Biochemist: The site on this bacterial virulence protein has a phenylalanine in a loop, just ahead of a helix bearing arginine and lysine. We have an 89-residue minibinder against it.

The target: MNRGVITISESGTVSIPTDTVWMTMQEIADMYNVFGCYVRKAVKAIFKDGILKEQGVRRHVRKNDRISYDVYSLELVIAVAFRINSIESRAFREFIMQAIIKKQTNRPKLVCLWSKNIMV

The starting binder: MPKRYRMRFRDHKGNEREIIIDEEQYEELMEDYEEFGKPQAFIALVLLNPEIMRELERAVFQRYGKVTARDFERFFYEEGVEFISVEEV

Predicted complex (target, then binder):
Amino acid sequence: MNRGVITISESGTVSIPTDTVWMTMQEIADMYNVFGCYVRKAVKAIFKDGILKEQGVRRHVRKNDRISYDVYSLELVIAVAFRINSIESRAFREFIMQAIIKKQTNRPKLVCLWSKNIMV
Amino acid sequence: MPKRYRMRFRDHKGNEREIIIDEEQYEELMEDYEEFGKPQAFIALVLLNPEIMRELERAVFQRYGKVTARDFERFFYEEGVEFISVEEV
């Protein structure tokens, strides 16, 4: 039923929900502590550049006959973090990078997402 | 020949102020204004000026005890910080 919303505290602590992440533009703006116009601009650029396809990352939600809104997947939320500049967007980028690094250090030495670039 | 624009507004003390913006900023301002009638881009552009940002940040914190983008939006609405005009320079 419910959708997951990520938040970032004033101290920079990232709160990850248990539900699948689907967030409105305003919720993304609140997460990164930026004005909504910055998120709208980033989303337009992401789709224009073809980095993500709208079909896979945007859903239209109809709450009732009079209320509907768009929500965006985690993939889009992450992409926005790399196109805006705030303390919170930086904290989230670092959170993601650390999560990736921890996963790689816990794996056998077979193949990991970023190891090919590090071998340089 | 990049175009420049003068954006004029009234601050929270009733003083008229102005900021010079580039063509990309102008287009974003006009798109937001036409679509919503209260452009969030206006607020963001006002806060690009460091002196104005410092003044408003202090006032916002004094009013609400915190300073977030939402608090600036609320402050602009409640205190009557208003867009006046924008013209090519």
């Amino acid at each position: 039923m419910n959708r997951g919303v990520i938040t970032i505290s004033e101290s920079g602590t990232v709160s990850i929900p248990t539900d699948t992440v689907w967030m409105t533009m305003q919720e993304i703006a609140d997460m990164y502590n930026v004005f909504g116009c910055y998120v709208r601009k980033a989303v337009k650029a992401i789709f224009k550049d073809g980095i993500l396809k709208e079909q896979g990352v945007r859903r239209h939600v109809r709450k009732n006959d009079r209320i509907s809104y768009d929500v965006y997947s985690l993939e889009l939320v992450i992409a926005v973090a790399f196109r805006i500049n705030s303390i919170e967007s930086r904290a989230f980028r670092e959170f993601i990078m650390q999560a990736i690094i921890k996963k790689q250090t816990n794996r056998p030495k077979l193949v990991c997402l970023w190891s090919k670039n590090i071998m340089v | 020949m990049p175009k420049r624009y003068r954006m004029r507004f009234r601050d929270h003390k009733g003083n008229e102020r102005e900021i010079i913006i580039d063509e990309e900023q102008y287009e974003e301002l006009m798109e937001d204004y036409e679509e919503f009638g209260k452009p969030q881009a206006f607020i963001a552009l006002v806060l690009l000026n460091p002196e104005i940002m410092r003044e408003l940040e202090r006032a916002v914190f004094q009013r609400y005890g915190k300073v977030t983008a939402r608090d600036f939006e609320r402050f602009f609405y409640e205190e009557g910080v208003e867009f006046i005009s924008v013209e090519e320079v």

How do they meet?

Structural biologist: The binder's Ile43, Ala44, Leu47, Ala69, Phe72 and Ile43's other hydrophobic neighbours aside, there is also an acidic side chain, Glu73, lying with them against that phenylalanine, target Phe35. The binder's first helix faces target Arg40 and Lys44. All the structures and binding effects here come from computation, not measurement.

Biochemist: What does mutating binder Glu28 to Asp do to complex formation?

Structural biologist: It is predicted to be strongly favoured. Glu28, in the first helix, only grazes target Cys37 and Lys41, whereas Asp28 forms a salt bridge with Lys41. The shorter side chain probably places the same charge better against this basic patch. This variant becomes the incumbent, the best so far, on which the next mutation is made.

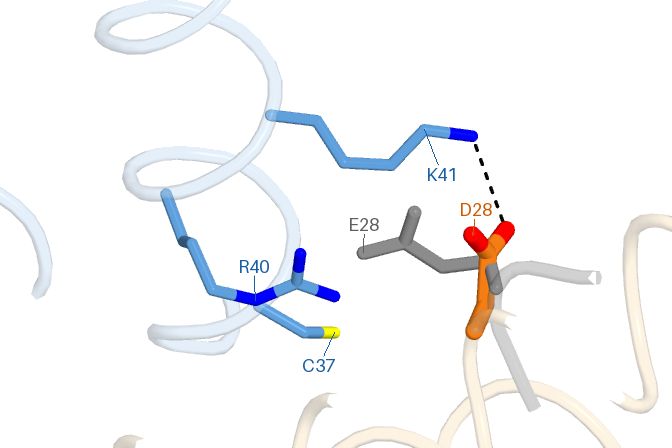
Glu28 to Asp near target Cys37, Arg40 and Lys41, with the old side chain gray, the new one orange and target residues blue. These views use one predicted model apiece and draw its polar contacts as dashes; only those that persist from model to model count as bonds in the text.

Biochemist: How do Asp22 to Thr and Ala44 to Gly together affect recognition?

Structural biologist: Predicted recognition looks essentially the same, so neither is kept. Position 22, in a strand, has no steady target contact either way. Ala44, in the second helix, rests against target Phe35 and Tyr38, while glycine just brushes Cys37. Binder Gln40 loses hydrogen bonds, but Asp28 gains contacts with target Arg40, which may compensate.

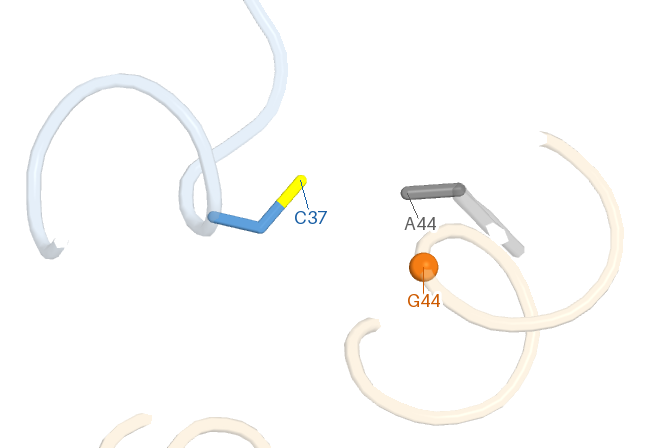
Ala44 to Gly beside target Cys37, with the old binder laid onto the new pose.

Biochemist: Is binding worse or better with Phe9 to Ile plus Glu73 to Ile?

Structural biologist: Better, by prediction, and this is the new incumbent. Strand position 9 makes no lasting target contact before or after. Both residues at 73, in the fourth helix, lie against target Phe35, and a hydrocarbon plausibly suits that ring better than an acid. Binder Asp28 also gains a salt bridge to target Arg40, while Arg70 loses one to target Asp30. Neither mutation can be credited alone.

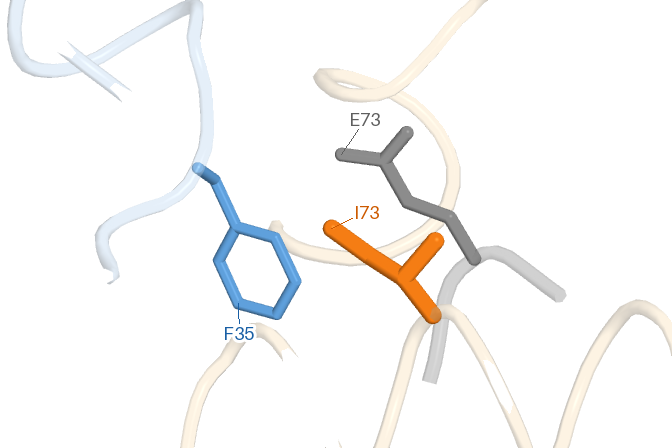
Glu73 to Ile beside target Phe35.

Biochemist: Would Phe36 to Ile make a stronger or a weaker candidate?

Structural biologist: Much weaker, the prediction says, and it is dropped. Phe36, in the binder's first helix, nestles against target Met25, Gln26, Gly36 and Arg40. With isoleucine, no reliable binding arrangement emerges. Glycine leaves room for a flat ring to approach the backbone, and a branched side chain may fill that space poorly.

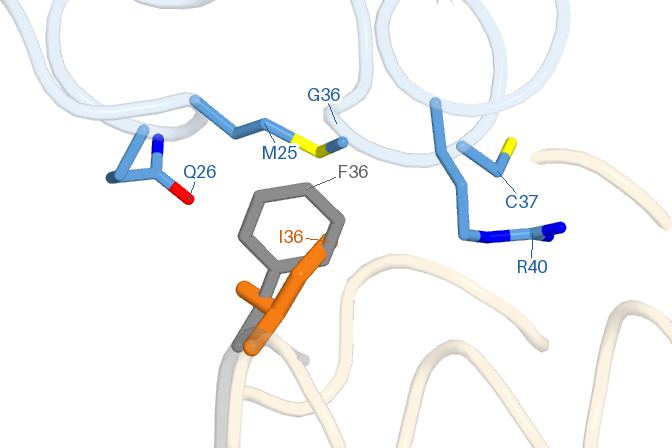
Phe36 to Ile amid target Met25, Gln26, Gly36, Cys37 and Arg40.

Biochemist: And complex formation with Phe36 to Asn?

Structural biologist: It is predicted to be strongly disfavoured, so Phe36 stays. Again the binder cannot be placed with confidence. A small polar amide presumably cannot replace the broad surface that the ring offers target Met25 and its neighbours.

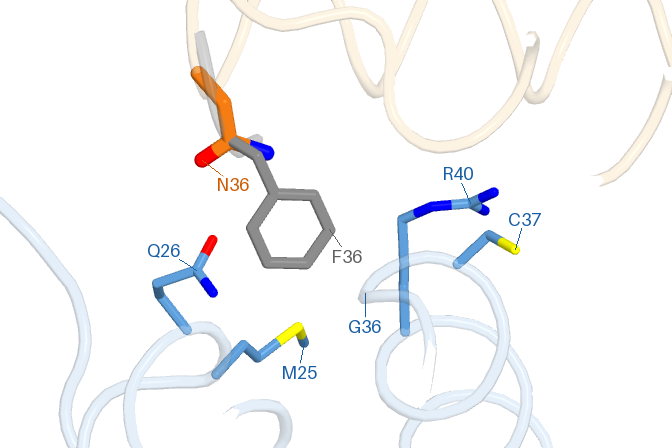
Phe36 to Asn, laid onto the earlier design's pose, with target Met25, Gln26, Gly36, Cys37 and Arg40.

Biochemist: What happens to recognition with Phe42 to Met?

Structural biologist: Modelled recognition improves, and the mutation joins the incumbent. Neither residue at this second-helix position holds a contact with the target. Elsewhere, binder Arg70 gains a salt bridge to target Glu88, Ala44 meets target Cys37 and Ala69 settles against target Asn33. Binder Asp28 loses its bridge to Lys41, and Thr68 its hydrogen bond to Asn33. Flexible methionine may let the helices settle differently, but any effect seems indirect.

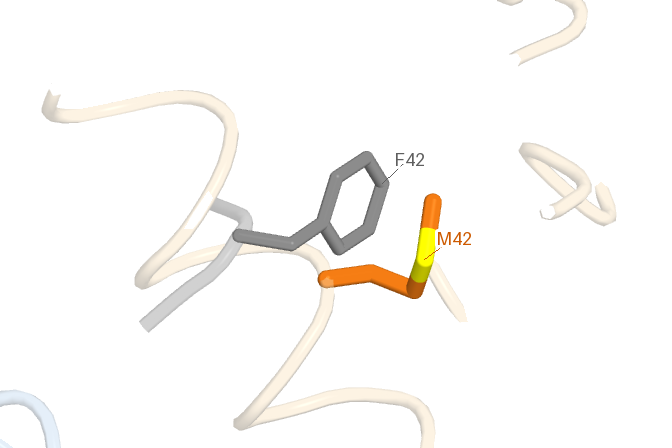
Phe42 to Met, with no target residue close enough to be drawn.

Biochemist: Is binding worse or better with Glu35 to Asn in the binder?

Structural biologist: Neither; it is predicted to be about unchanged, and the incumbent stands. Glu35, in the first helix, leans on target Met25, while the shorter asparagine only skims Met25 and Gln26. Some contacts with target Arg40 go, and others appear, including ones with target Phe35 and Tyr38. The acid here seems dispensable.

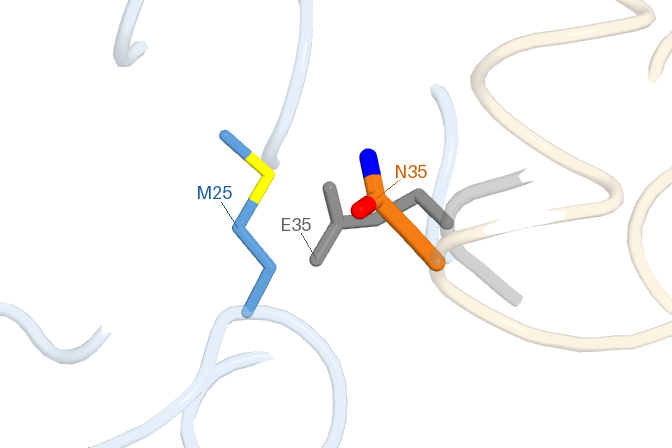
Glu35 to Asn beside target Met25.

Biochemist: Is the Ile21 to Val variant a stronger or a weaker candidate?

Structural biologist: It seems equivalent in the models and is not kept. Neither residue at this strand position engages the target, so trimming a methyl group has little evident effect.

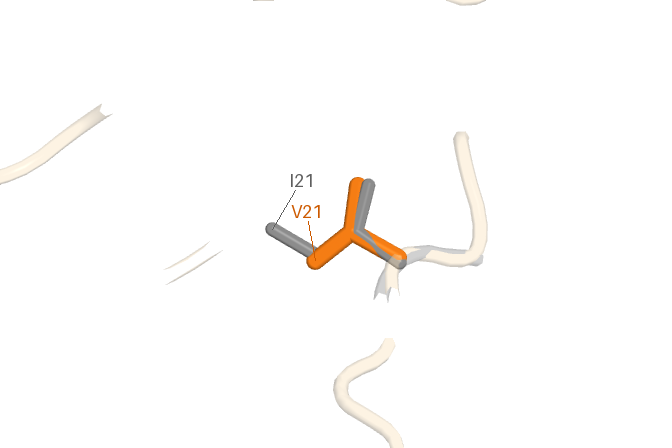
Ile21 to Val, with no target residue within drawing range.

Biochemist: What does Asn15 to Arg do to complex formation?

Structural biologist: It is predicted to leave it essentially unaffected, so Asn15 remains. This strand position has no steady target contact, even with the long, charged arginine. Binder Met53 gains a contact with target Phe35, without apparent benefit.

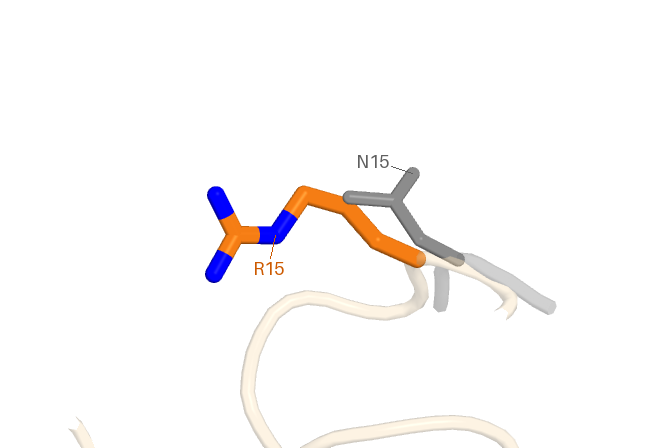
Asn15 to Arg, with no target residue near enough to show.

Biochemist: How well does the binder recognise the target with Arg70 to Tyr?

Structural biologist: Predicted recognition suffers, and the incumbent keeps Arg70. From the fourth helix, it forms a salt bridge with target Glu88, hydrogen bonds to the backbone of target Asp30, and both touches target Asn33 and hydrogen bonds to it through its own backbone. Tyrosine retains only a glancing contact with Asn33. Losing the charge and hydrogen bonds probably outweighs the packing gained elsewhere on target Phe35 and Tyr38.

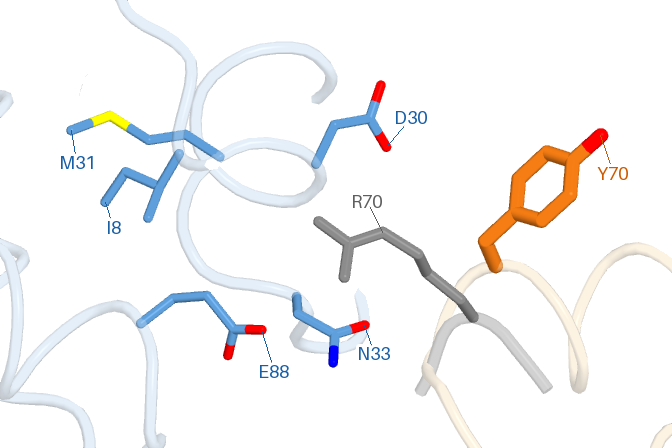
Arg70 to Tyr among target Ile8, Asp30, Met31, Asn33 and Glu88.

Biochemist: Does Glu31 to Thr make binding worse or better?

Structural biologist: Neither, as computed, and it is set aside. Glu31, in the first helix, lies along target Arg40 and forms salt bridges with Arg40 and Lys44. Threonine keeps only the packing against Arg40. Those bridges may be worth little, perhaps because binder Asp28 and Asp32 already supply negative charge there.

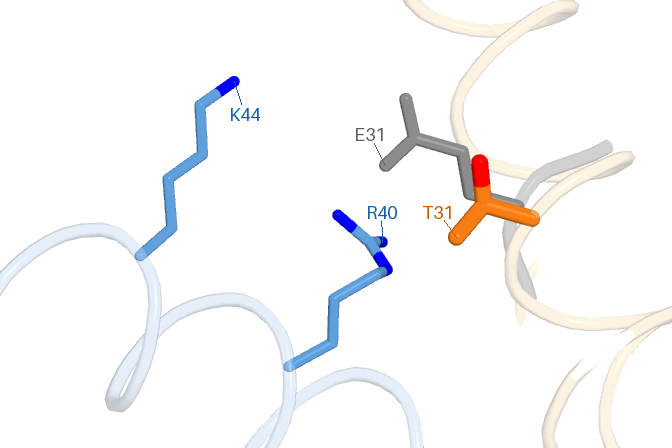
Glu31 to Thr beside target Arg40 and Lys44.

Biochemist: Would Phe36 to Glu be a stronger or a weaker candidate?

Structural biologist: It is predicted to be far weaker and is discarded. The ring's contacts give way to an uncertain placement of the binder. Although target Arg40 is close, an acid apparently cannot stand in for aromatic packing.

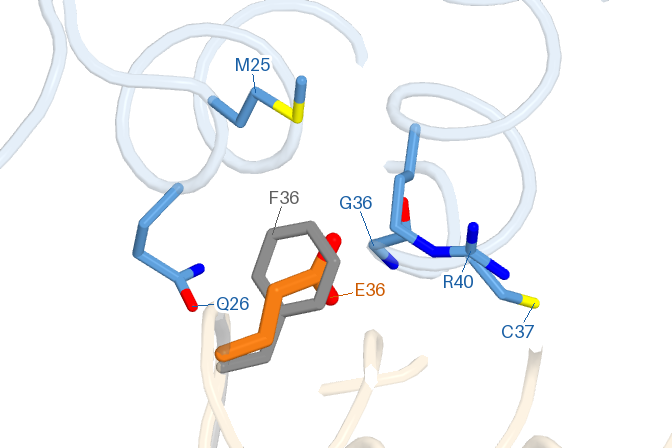
Phe36 to Glu, laid onto the earlier design's pose, with target Met25, Gln26, Gly36, Cys37 and Arg40.

Biochemist: What about complex formation with binder Glu35 to Pro?

Structural biologist: It is predicted to be heavily disfavoured, so Glu35 stays. Glutamate touches target Met25, while the proline variant has no dependable docked structure. Since asparagine is tolerated, the likely trouble is the backbone: proline lacks the amide hydrogen a helix uses, and could distort it right beside binder Phe36.

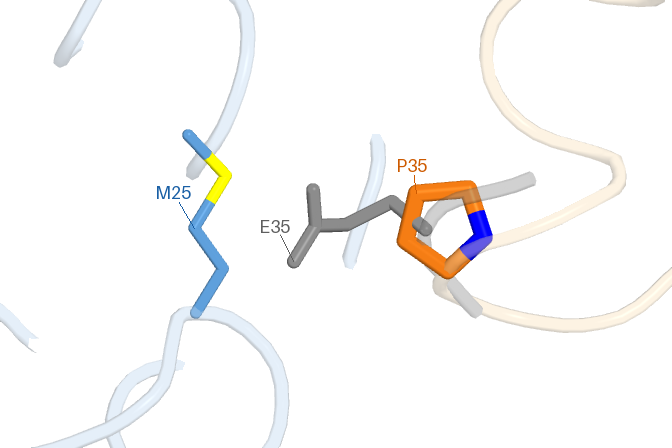
Glu35 to Pro next to target Met25.

Biochemist: How does Glu31 to Met affect recognition?

Structural biologist: It looks essentially the same in the prediction, and the incumbent holds. Methionine gives up the salt bridges to target Arg40 and Lys44 but still lies along Arg40, as threonine does.

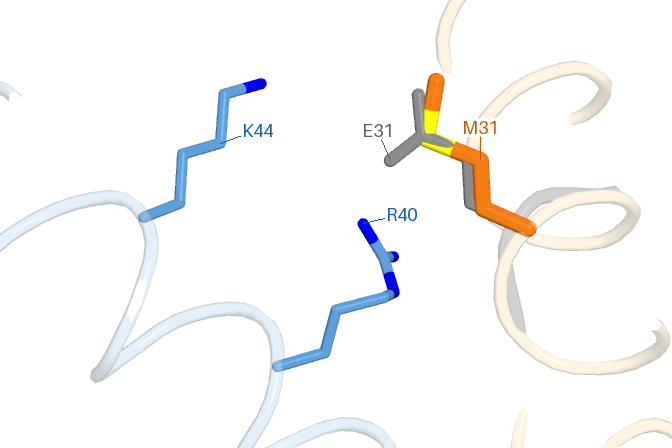
Glu31 to Met with target Arg40 and Lys44.

Biochemist: Is binding worse or better with Asp32 to Glu and Phe36 to Leu together?

Structural biologist: Far worse, by prediction, and neither is carried forward. Asp32, in the first helix, touches target Cys37 and pairs with Arg40, a helical turn from the Phe36 ring. The variant yields no trustworthy complex. The other replacements at 36 make losing the ring a likely cause, but the longer acid's share cannot be separated.

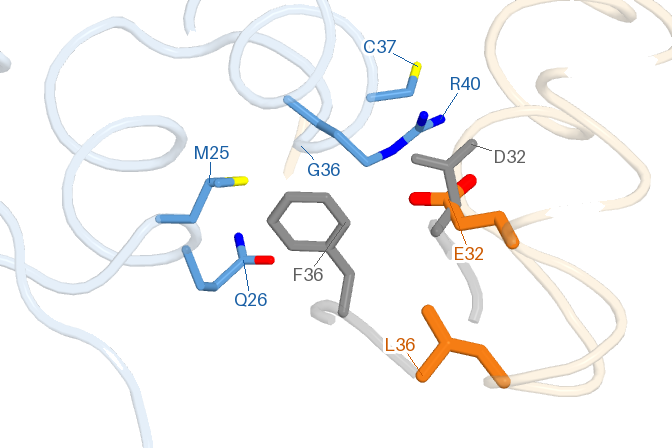
Asp32 to Glu and Phe36 to Leu, with target Met25, Gln26, Gly36, Cys37 and Arg40.

Biochemist: Does Glu31 to Arg give a stronger or a weaker candidate?

Structural biologist: An equivalent one, the models suggest, so Glu31 is retained. Arginine loses the salt bridges but still rests on target Arg40, and binder Leu47 picks up target Tyr38. That even charge reversal is tolerated suggests charge matters little at this position.

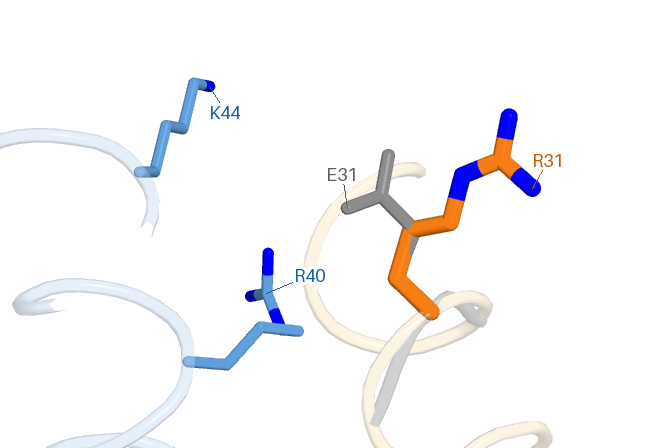
Glu31 to Arg near target Arg40 and Lys44.

Biochemist: And the effect of Phe72 to Tyr on complex formation?

Structural biologist: It is predicted to be about unaffected, and the mutation is not adopted. Either ring, from the fourth helix, sits against target Phe35, so the hydroxyl seems to be accommodated. Binder Thr68 regains its hydrogen bond to target Asn33, with no clear advantage.

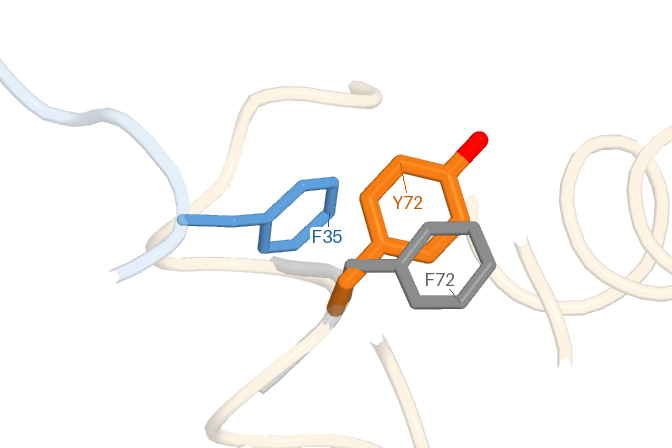
Phe72 to Tyr against target Phe35.

Biochemist: Which design is best overall?

Structural biologist: The one carrying Phe9 to Ile, Glu28 to Asp, Phe42 to Met and Glu73 to Ile. It is predicted to bind far better than the start, with a confidently modelled interface.

Its sequence: MPKRYRMRIRDHKGNEREIIIDEEQYEDLMEDYEEFGKPQAMIALVLLNPEIMRELERAVFQRYGKVTARDFIRFFYEEGVEFISVEEV

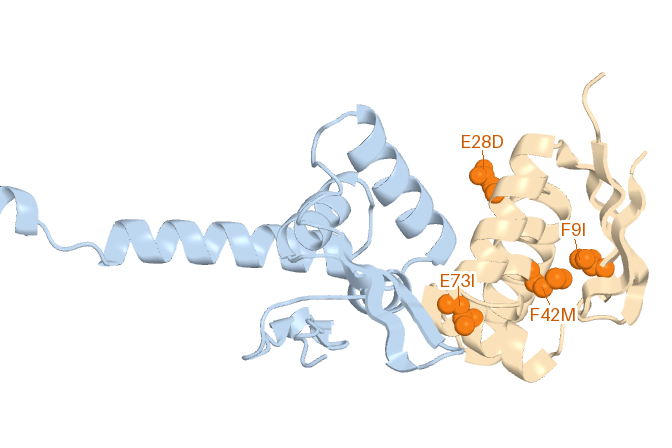
The final complex, target pale blue and binder pale orange, with side chains that differ from the start as orange spheres.

Biochemist: So what does this target want from a binder?

Structural biologist: The predictions favour a hydrophobic cradle for target Phe35, built from binder Ile43, Leu47, Ala69, Phe72 and Ile73, with tyrosine tolerated at 72. They favour phenylalanine at binder position 36, against target Met25, Gln26, Gly36 and Arg40. Short acids at binder 28 and 32 face the basic helix, both pairing with target Arg40, and Asp28 also reaches Lys44 in the final model. Binder Gln40 hydrogen bonds to target Gln26 and Gly36, and arginine at 70 suits target Glu88 and the Asp30 backbone. Methionine is preferred to phenylalanine at binder 42, apparently indirectly, while position 31 is permissive despite its salt bridges. The predictions argue against aliphatic, polar or acidic replacements for binder Phe36, proline at 35, and trading Arg70 for tyrosine.